# Designing a minibinder against ApaG

The target is protein ApaG from Burkholderiaceae: MRRAPRSPGASHTGCGRQAHRSECETESRRAQAPSGKPSGLPRFDRARAVRRFFRNGTTMSQYQFSVSAQTRYLPEQSNPERRQYAFAYTLTIRNTGQVPAQLIARHWVITDSENQVQEVKGLGVVGHQPLLQPGEQFEYTSWAVIETPQGAMRGSYFCVAEDGERFEAPVPEFALEMPRTLH

The starting binder is: MSEVALVVQIFLNEAIFKMDPLAFKFKDEGGGEEEKQKTLKIFEEILEKFKERAAKYVSKKEKDEKKKEEFYKSIDEMADKTYNILKNYLDN

A model of the two together, with the target as the first chain:
């Protein structure tokens, strides 16, 4: 097989959705706490906090996907004379939680610089509803067209863990910007 | 991602944009088995048009015969996976 990326694709259609927890990198207590903290420590004291740099006591979210985005202006897919500015966006979605979970649906809010808003809800991402084991990631590229050379996207993915728990993976706002050297 | 792959993705997104609202409408209205089959038939038609459009574009823009065949297979896989996501949604 030629160099096929395993994670291309996206879409911008609407689906209503369940809220879920943030993608905060709350550390796992497991990774830094030996078989648990000694419960014998005198314990509303902040001495533990000082030792956190050296301890294995972290808090981890059981249900969490982390999402990052990269964008690229698509000059050949754009037509500024018709107010069509096309951008590719590549999303990397990683299960940073503890439980295998499946991406079910997406929700996008796309805003241009004239405050026009597009809202997209849809099932899956570009023909995929990836099931991600803890630590696994899925990457895909999709595109959006806006009527101005600058804008922004934000959104979330709606997910279901193998144990049935529903959660949301927020996608923090990212910019869609035409490079200045292309004008 | 190559420009050909990107444009194929664009075509798939346009097909999905047409189909997702129909799936949501079916669920919101509580459609029965007959309405489900009608809706699935529409999805098949939309995805056949996607496949034809994408294959035609690949044939025109990609010159490497090996890469063309890989794109054609990928297009079929995209359509199949998309159909199955939509069908599963209607079934559940």
């Amino acid at each position: 097989m030629r160099r096929a990326p395993r994670s291309p694709g996206a879409s911008h259609t609407g689906c209503g959705r369940q809220a879920h927890r943030s993608e905060c990198e709350t550390e796992s207590r497991r990774a830094q706490a030996p078989s648990g903290k000694p419960s014998g420590l005198p314990r509303f004291d902040r001495a533990r906090a000082v030792r956190r740099f050296f301890r294995n006591g972290t808090t981890m979210s059981q249900y969490q996907f982390s999402v990052s985005a990269q964008t690229r202006y698509l000059p050949e897919q754009s037509n500024p004379e018709r107010r069509q500015y096309a951008f590719a966006y590549t999303l990397t979605i990683r299960n940073t939680g503890q439980v295998p979970a499946q991406l079910i649906a997406r929700h996008w809010v796309i805003t241009d610089s004239e405050n026009q808003v597009q809202e997209v809800k849809g099932l899956g991402v570009v023909g995929h509803q990836p099931l991600l084991q803890p630590g696994e990631q899925f990457e895909y590229t999709s595109w959006a067209v806006i009527e101005t050379p600058q804008g922004a996207m934000r959104g979330s993915y709606f997910c279901v863990a193998e144990d049935g728990e529903r959660f949301e993976a927020p996608v923090p706002e990212f910019a869609l910007e035409m490079p200045r050297t292309l004008h | 991602m190559s420009e050909v792959a990107l444009v194929v993705q664009i075509f798939l997104n346009e097909a999905i944009f047409k189909m997702d609202p129909l799936a949501f409408k079916f669920k919101d209205e509580g459609g029965g088995e007959e309405e489900k089959q009608k809706t699935l038939k529409i999805f098949e038609e939309i995805l056949e048009k996607f496949k034809e459009r994408a294959a035609k574009y690949v044939s025109k823009k990609e010159k490497d015969e090996k890469k063309k065949e890989e794109f054609y297979k990928s297009i079929d896989e995209m359509a199949d996976k998309t159909y199955n996501i939509l069908k599963n949604y209607l079934d559940n």

Structures and outcomes alike are computed rather than measured, with each effect judged by comparing predicted complexes.

## Around target His128 and Trp143

Trial 1. Lys81, in the binder's helix 3, rests against target His128. What happens with K81R, which keeps the positive charge?

Prediction: K81R is expected to boost binding greatly, and this variant becomes the incumbent, the design on which the next mutation is made. Arg81 lies against target Gly127 and His128, hydrogen bonding to His128 and to the Gly127 backbone. The binder shifts, bringing its Gln9 against target Val126. Arginine's broad guanidinium group can probably bridge partners that lysine's single amine cannot.

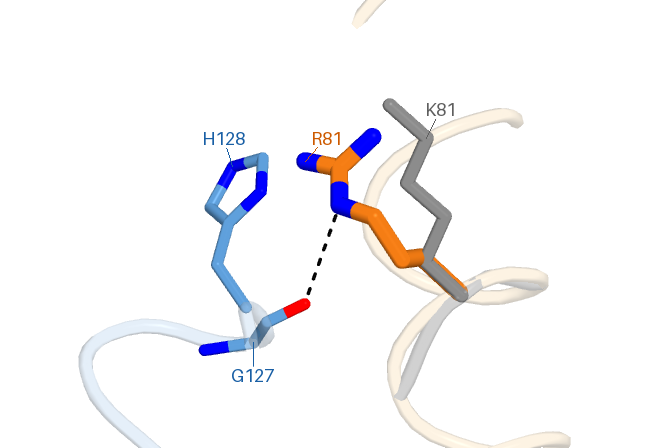
K81R beside target Gly127 and His128, with the old side chain gray, the new one orange and target residues blue. Each close-up shows one of several predicted models, with close polar atoms joined by dashes; the text follows the consensus of the predictions, so the two can differ.

Trial 2. Asn13, in the binder's helix 1, hydrogen bonds to target Ser142 and touches Trp143. How does the nonpolar replacement N13V fare?

Prediction: Modelled binding gets a boost, so N13V is carried forward. Val13 loses the hydrogen bond but stays on Trp143, while a shift brings binder Ile10 to target Gln77 and binder Phe17 to target Val120. Hydrophobic packing on the indole ring seems to outweigh the polar contact.

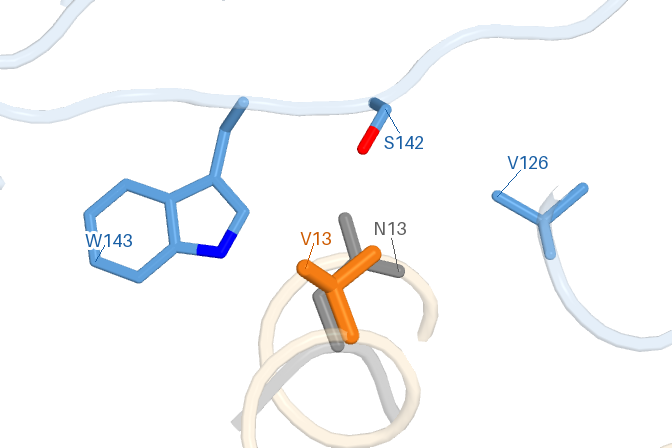
N13V near target Val126, Ser142 and Trp143.

Trial 3. Binder Arg81 both packs and hydrogen bonds at target Gly127 and His128. What does a nonpolar side chain do here, in R81L?

Prediction: This mutation is predicted to diminish binding sharply, and Arg81 stays. Leucine only grazes the two residues, and binder Phe17 leaves target Val120. With both lysine and leucine ranking well below arginine, this loop appears to reward arginine's particular hydrogen bonding.

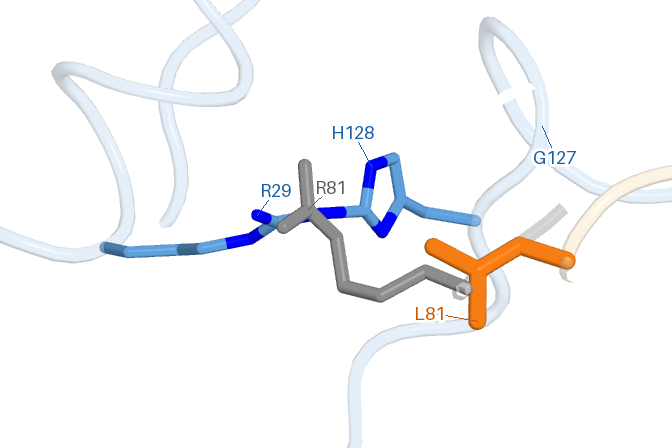
R81L with target Arg29, Gly127 and His128.

## The start of binder helix 1 and the target loop at Val126

Trial 4. Binder Glu3 sits near target Glu76, another negative charge. Does shortening it with E3D matter?

Prediction: Computed binding is about the same, and the incumbent keeps Glu3. Asp3 is still close to Glu76, so any repulsion presumably remains.

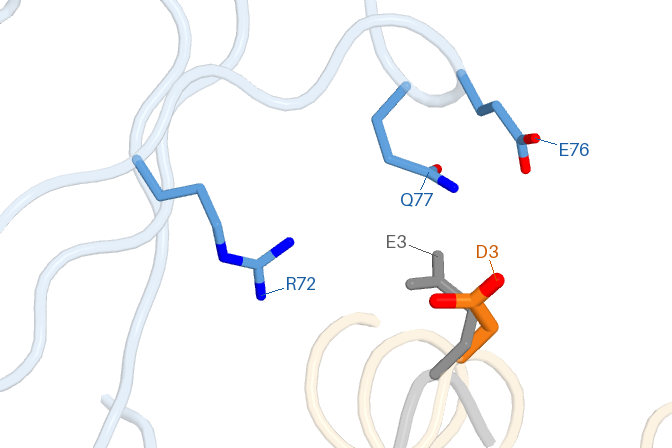
E3D near target Arg72, Glu76 and Gln77.

Trial 5. Ile85, in the binder's helix 3, lies across target Gly127, His128 and Gln129. What follows from I85S?

Prediction: Serine is expected to diminish binding greatly, so Ile85 is retained. The variant cannot be placed reliably on the target. A small polar side chain probably fails to supply the surface that isoleucine presses against this loop.

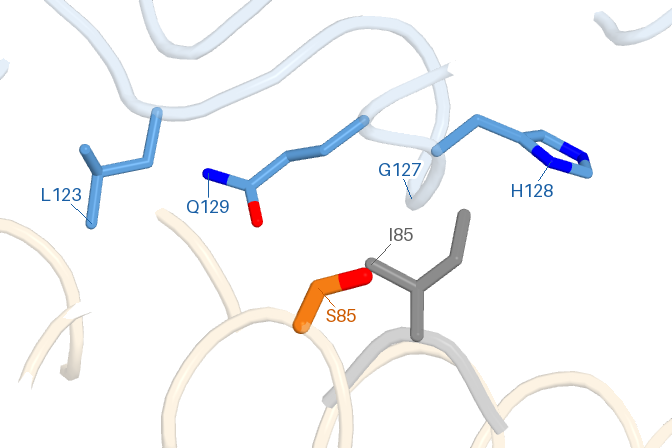
I85S with target Leu123, Gly127, His128 and Gln129.

Trial 6. Gln9, in the binder's helix 1, touches target Val126. How does an aromatic ring, Q9F, suit that hydrophobic neighbour?

Prediction: Modelled binding is much diminished, and the incumbent stands. No dependable binding arrangement emerges, so the cause is uncertain, but the rigid ring may be too bulky for the space.

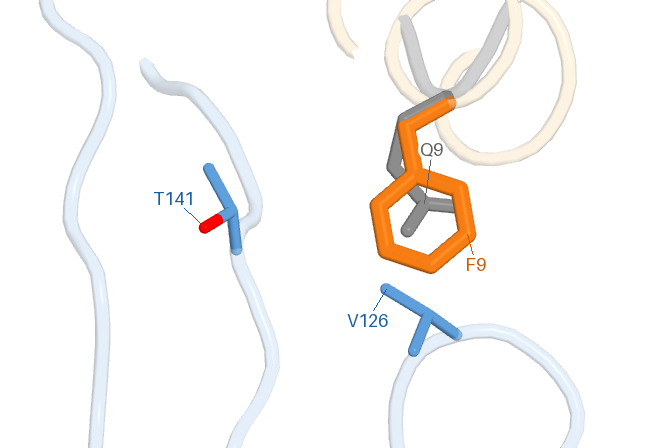
Q9F laid onto the incumbent's pose, beside target Val126 and Thr141.

## Along binder helices 1 and 3

Trial 7. Binder Ile10, in helix 1, contacts target Gln77 and Trp143. What comes of removing one carbon with I10V?

Prediction: I10V is predicted to diminish binding and is set aside. Val10 keeps Trp143 but loses Gln77, and the binder sits differently. Isoleucine's extra reach may be needed to touch both.

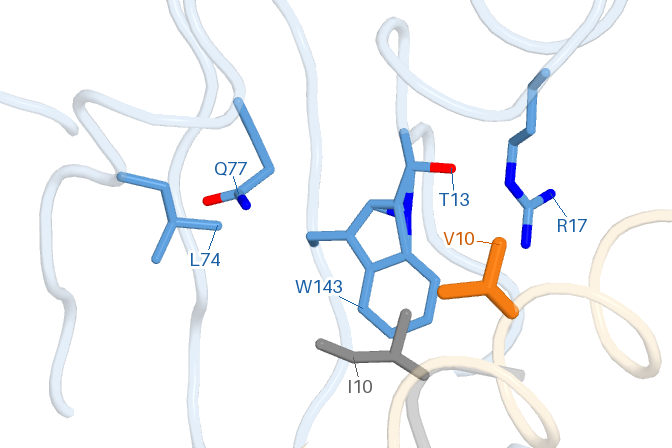
I10V near target Leu74, Gln77 and Trp143.

Trial 8. Binder Tyr89, in helix 3, leans on target Leu123. What if Y89E puts an acid there?

Prediction: Expected binding diminishes steeply, with no trustworthy placement for the binder, and Tyr89 remains. A charged carboxylate is likely a poor substitute for an aromatic ring against leucine.

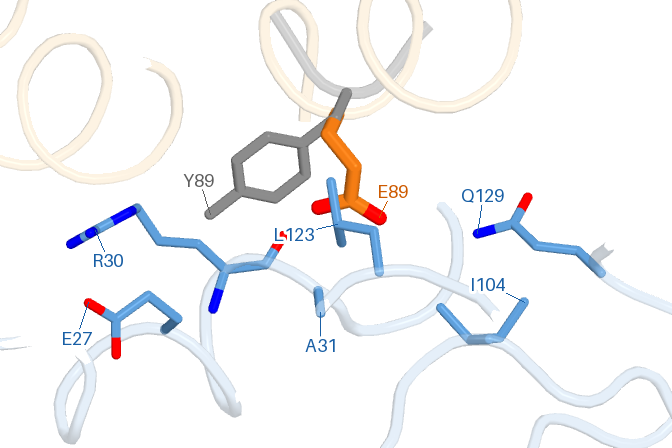
Y89E laid onto the incumbent's pose, near target Ile104, Leu123 and Gln129.

Trial 9. Binder Asp28, in helix 1, has no lasting contact with the target. Does D28I make a difference?

Prediction: It is computed to diminish binding greatly, so Asp28 stays. Ile28 finds no steady partner either, but the binder moves and its Asp20 loses a hydrogen bond to the backbone of target Leu123. The effect may be indirect, since contacts at position 28 do not explain it.

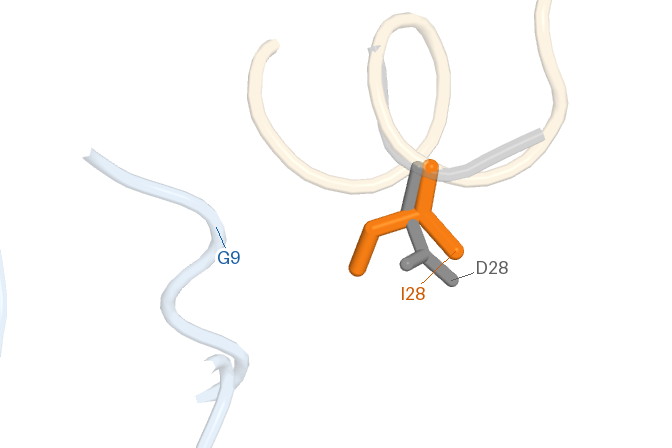
D28I with target Gly9.

Trial 10. Return to binder Gln9, against target Val126. What does the shorter, branched side chain of Q9T do?

Prediction: Threonine is predicted to boost binding and joins the incumbent. Thr9 only brushes target Val126 and Thr141, while the binder shifts and its Phe24 meets target Cys15. A compact residue may let the rest of the helix settle more favorably.

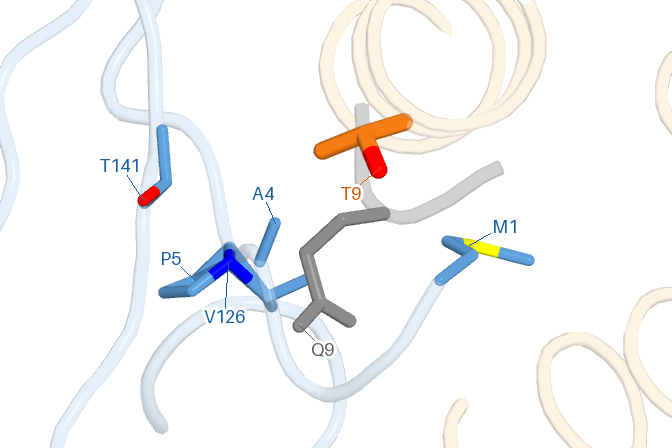
Q9T near target Val126 and Thr141.

Trial 11. Binder Thr9 makes only light contact with target Val126 and Thr141. What about T9I, which keeps the branching but drops the hydroxyl?

Prediction: Modelled binding hardly changes, and Thr9 is kept. Ile9 skims target Arg17 and Thr141, and binder Phe24 loses target Cys15, so that contact alone is unlikely to explain threonine's advantage. Taken together, glutamine, phenylalanine, threonine and isoleucine suggest that a compact, beta-branched shape matters more here than polarity.

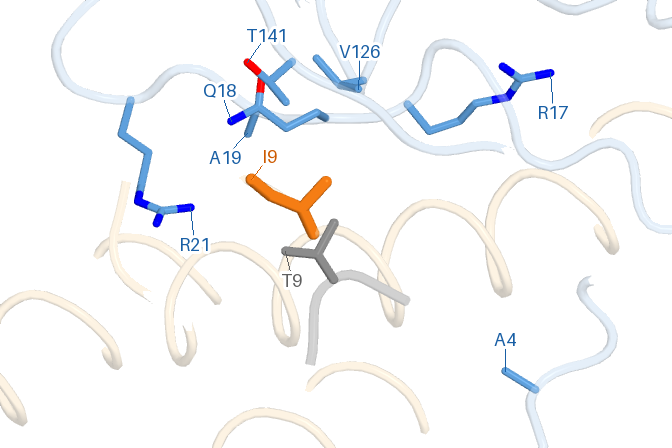
T9I near target Arg17, Val126 and Thr141.

## The target's nonpolar side chains

Trial 12. Binder Leu86, in helix 3, just reaches target Leu123. How does a polar ring, L86H, compare?

Prediction: Binding is expected to stay roughly level, leaving Leu86 in place. His86 sits more fully against Leu123, but binder Phe24 parts from target Cys15. Small gains and losses may cancel.

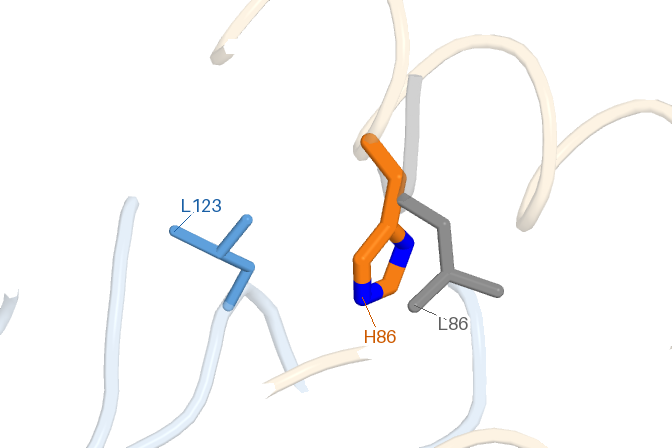
L86H beside target Leu123.

Trial 13. Binder Leu6, early in helix 1, nestles against target Leu74. What happens when L6I moves the side chain's branch point?

Prediction: The isomer is predicted to diminish binding severely and is not kept. Ile6 loses Leu74 and only grazes target Arg72, while binder Phe24 comes away from target Cys15. Reaching Leu74 seems to depend on leucine's shape as well as its hydrophobicity.

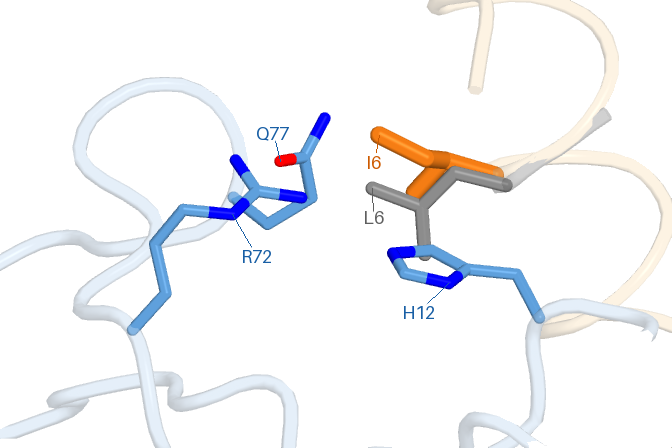
L6I with target His12, Arg72 and Gln77.

Trial 14. Binder Glu14, in helix 1, lies against target Trp143. What is the effect of removing its charge with E14Q?

Prediction: Computed binding is essentially unchanged, so Glu14 remains. Gln14 also rests on Trp143, suggesting that this contact does not rely on charge.

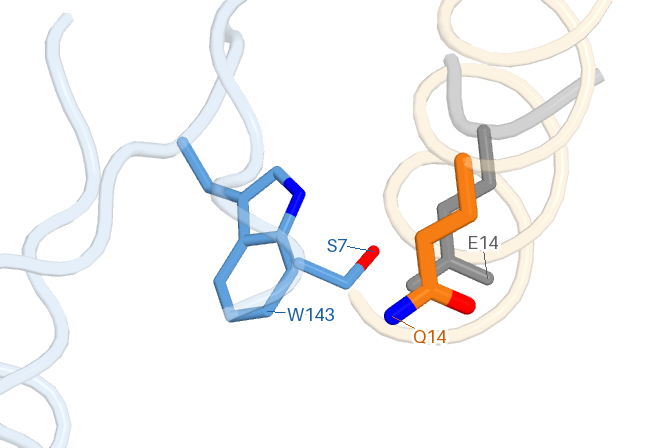
E14Q with target Ser7 and Trp143.

Trial 15. In the incumbent, Phe17 of helix 1 touches target Pro8. Where does trading the ring for an amide, F17Q, lead?

Prediction: Little change in binding is expected, and the incumbent holds. Gln17 has no consistent target partner, and the binder adopts a different pose. Either the Pro8 contact contributes little or the new arrangement compensates.

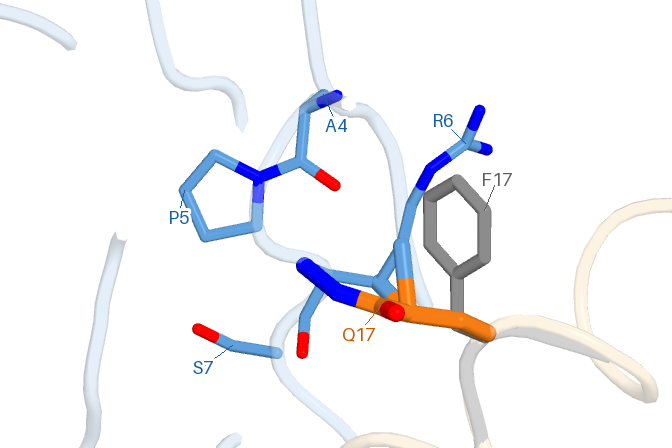
F17Q near target Ala4, Pro5, Arg6 and Ser7.

## The whole interface

The best design is the one from trial 10. Its mutations, K81R, N13V and Q9T, are together predicted to boost binding greatly over the start, and its interface is modelled with confidence.

Its sequence is: MSEVALVVTIFLVEAIFKMDPLAFKFKDEGGGEEEKQKTLKIFEEILEKFKERAAKYVSKKEKDEKKKEEFYKSIDEMADRTYNILKNYLDN

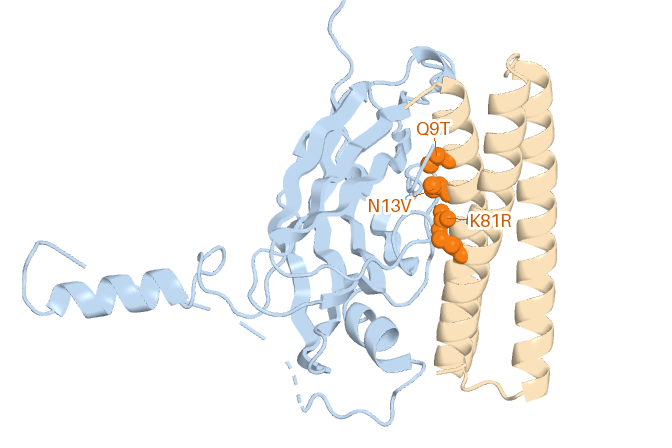
The final complex, with the target pale blue, the binder pale orange and the side chains changed by K81R, N13V and Q9T as orange spheres.

So what does ApaG want from a binder? On helix 3, the predictions favor arginine at 81 to hydrogen bond with target Gly127 and His128, hydrophobic isoleucine at 85 against the same loop, and aromatic tyrosine at 89 on target Leu123.

On helix 1, they favor leucine at 6 for target Leu74, isoleucine at 10 and valine at 13 for target Trp143, and a compact, beta-branched residue at 9. Binder Asp20 forms a salt bridge with target Arg106, and binder Phe24 covers target Lys121 to Leu123, though neither position is varied here. Binder positions 3, 14, 17 and 86 each tolerate the one substitution tried.

The predictions argue against leucine at 81, serine at 85, an acid at 89, a bulky ring at 9 and isoleucine in place of Asp28. They also discourage treating similar hydrophobic residues as interchangeable at 6 and 10, where shape and reach appear to count.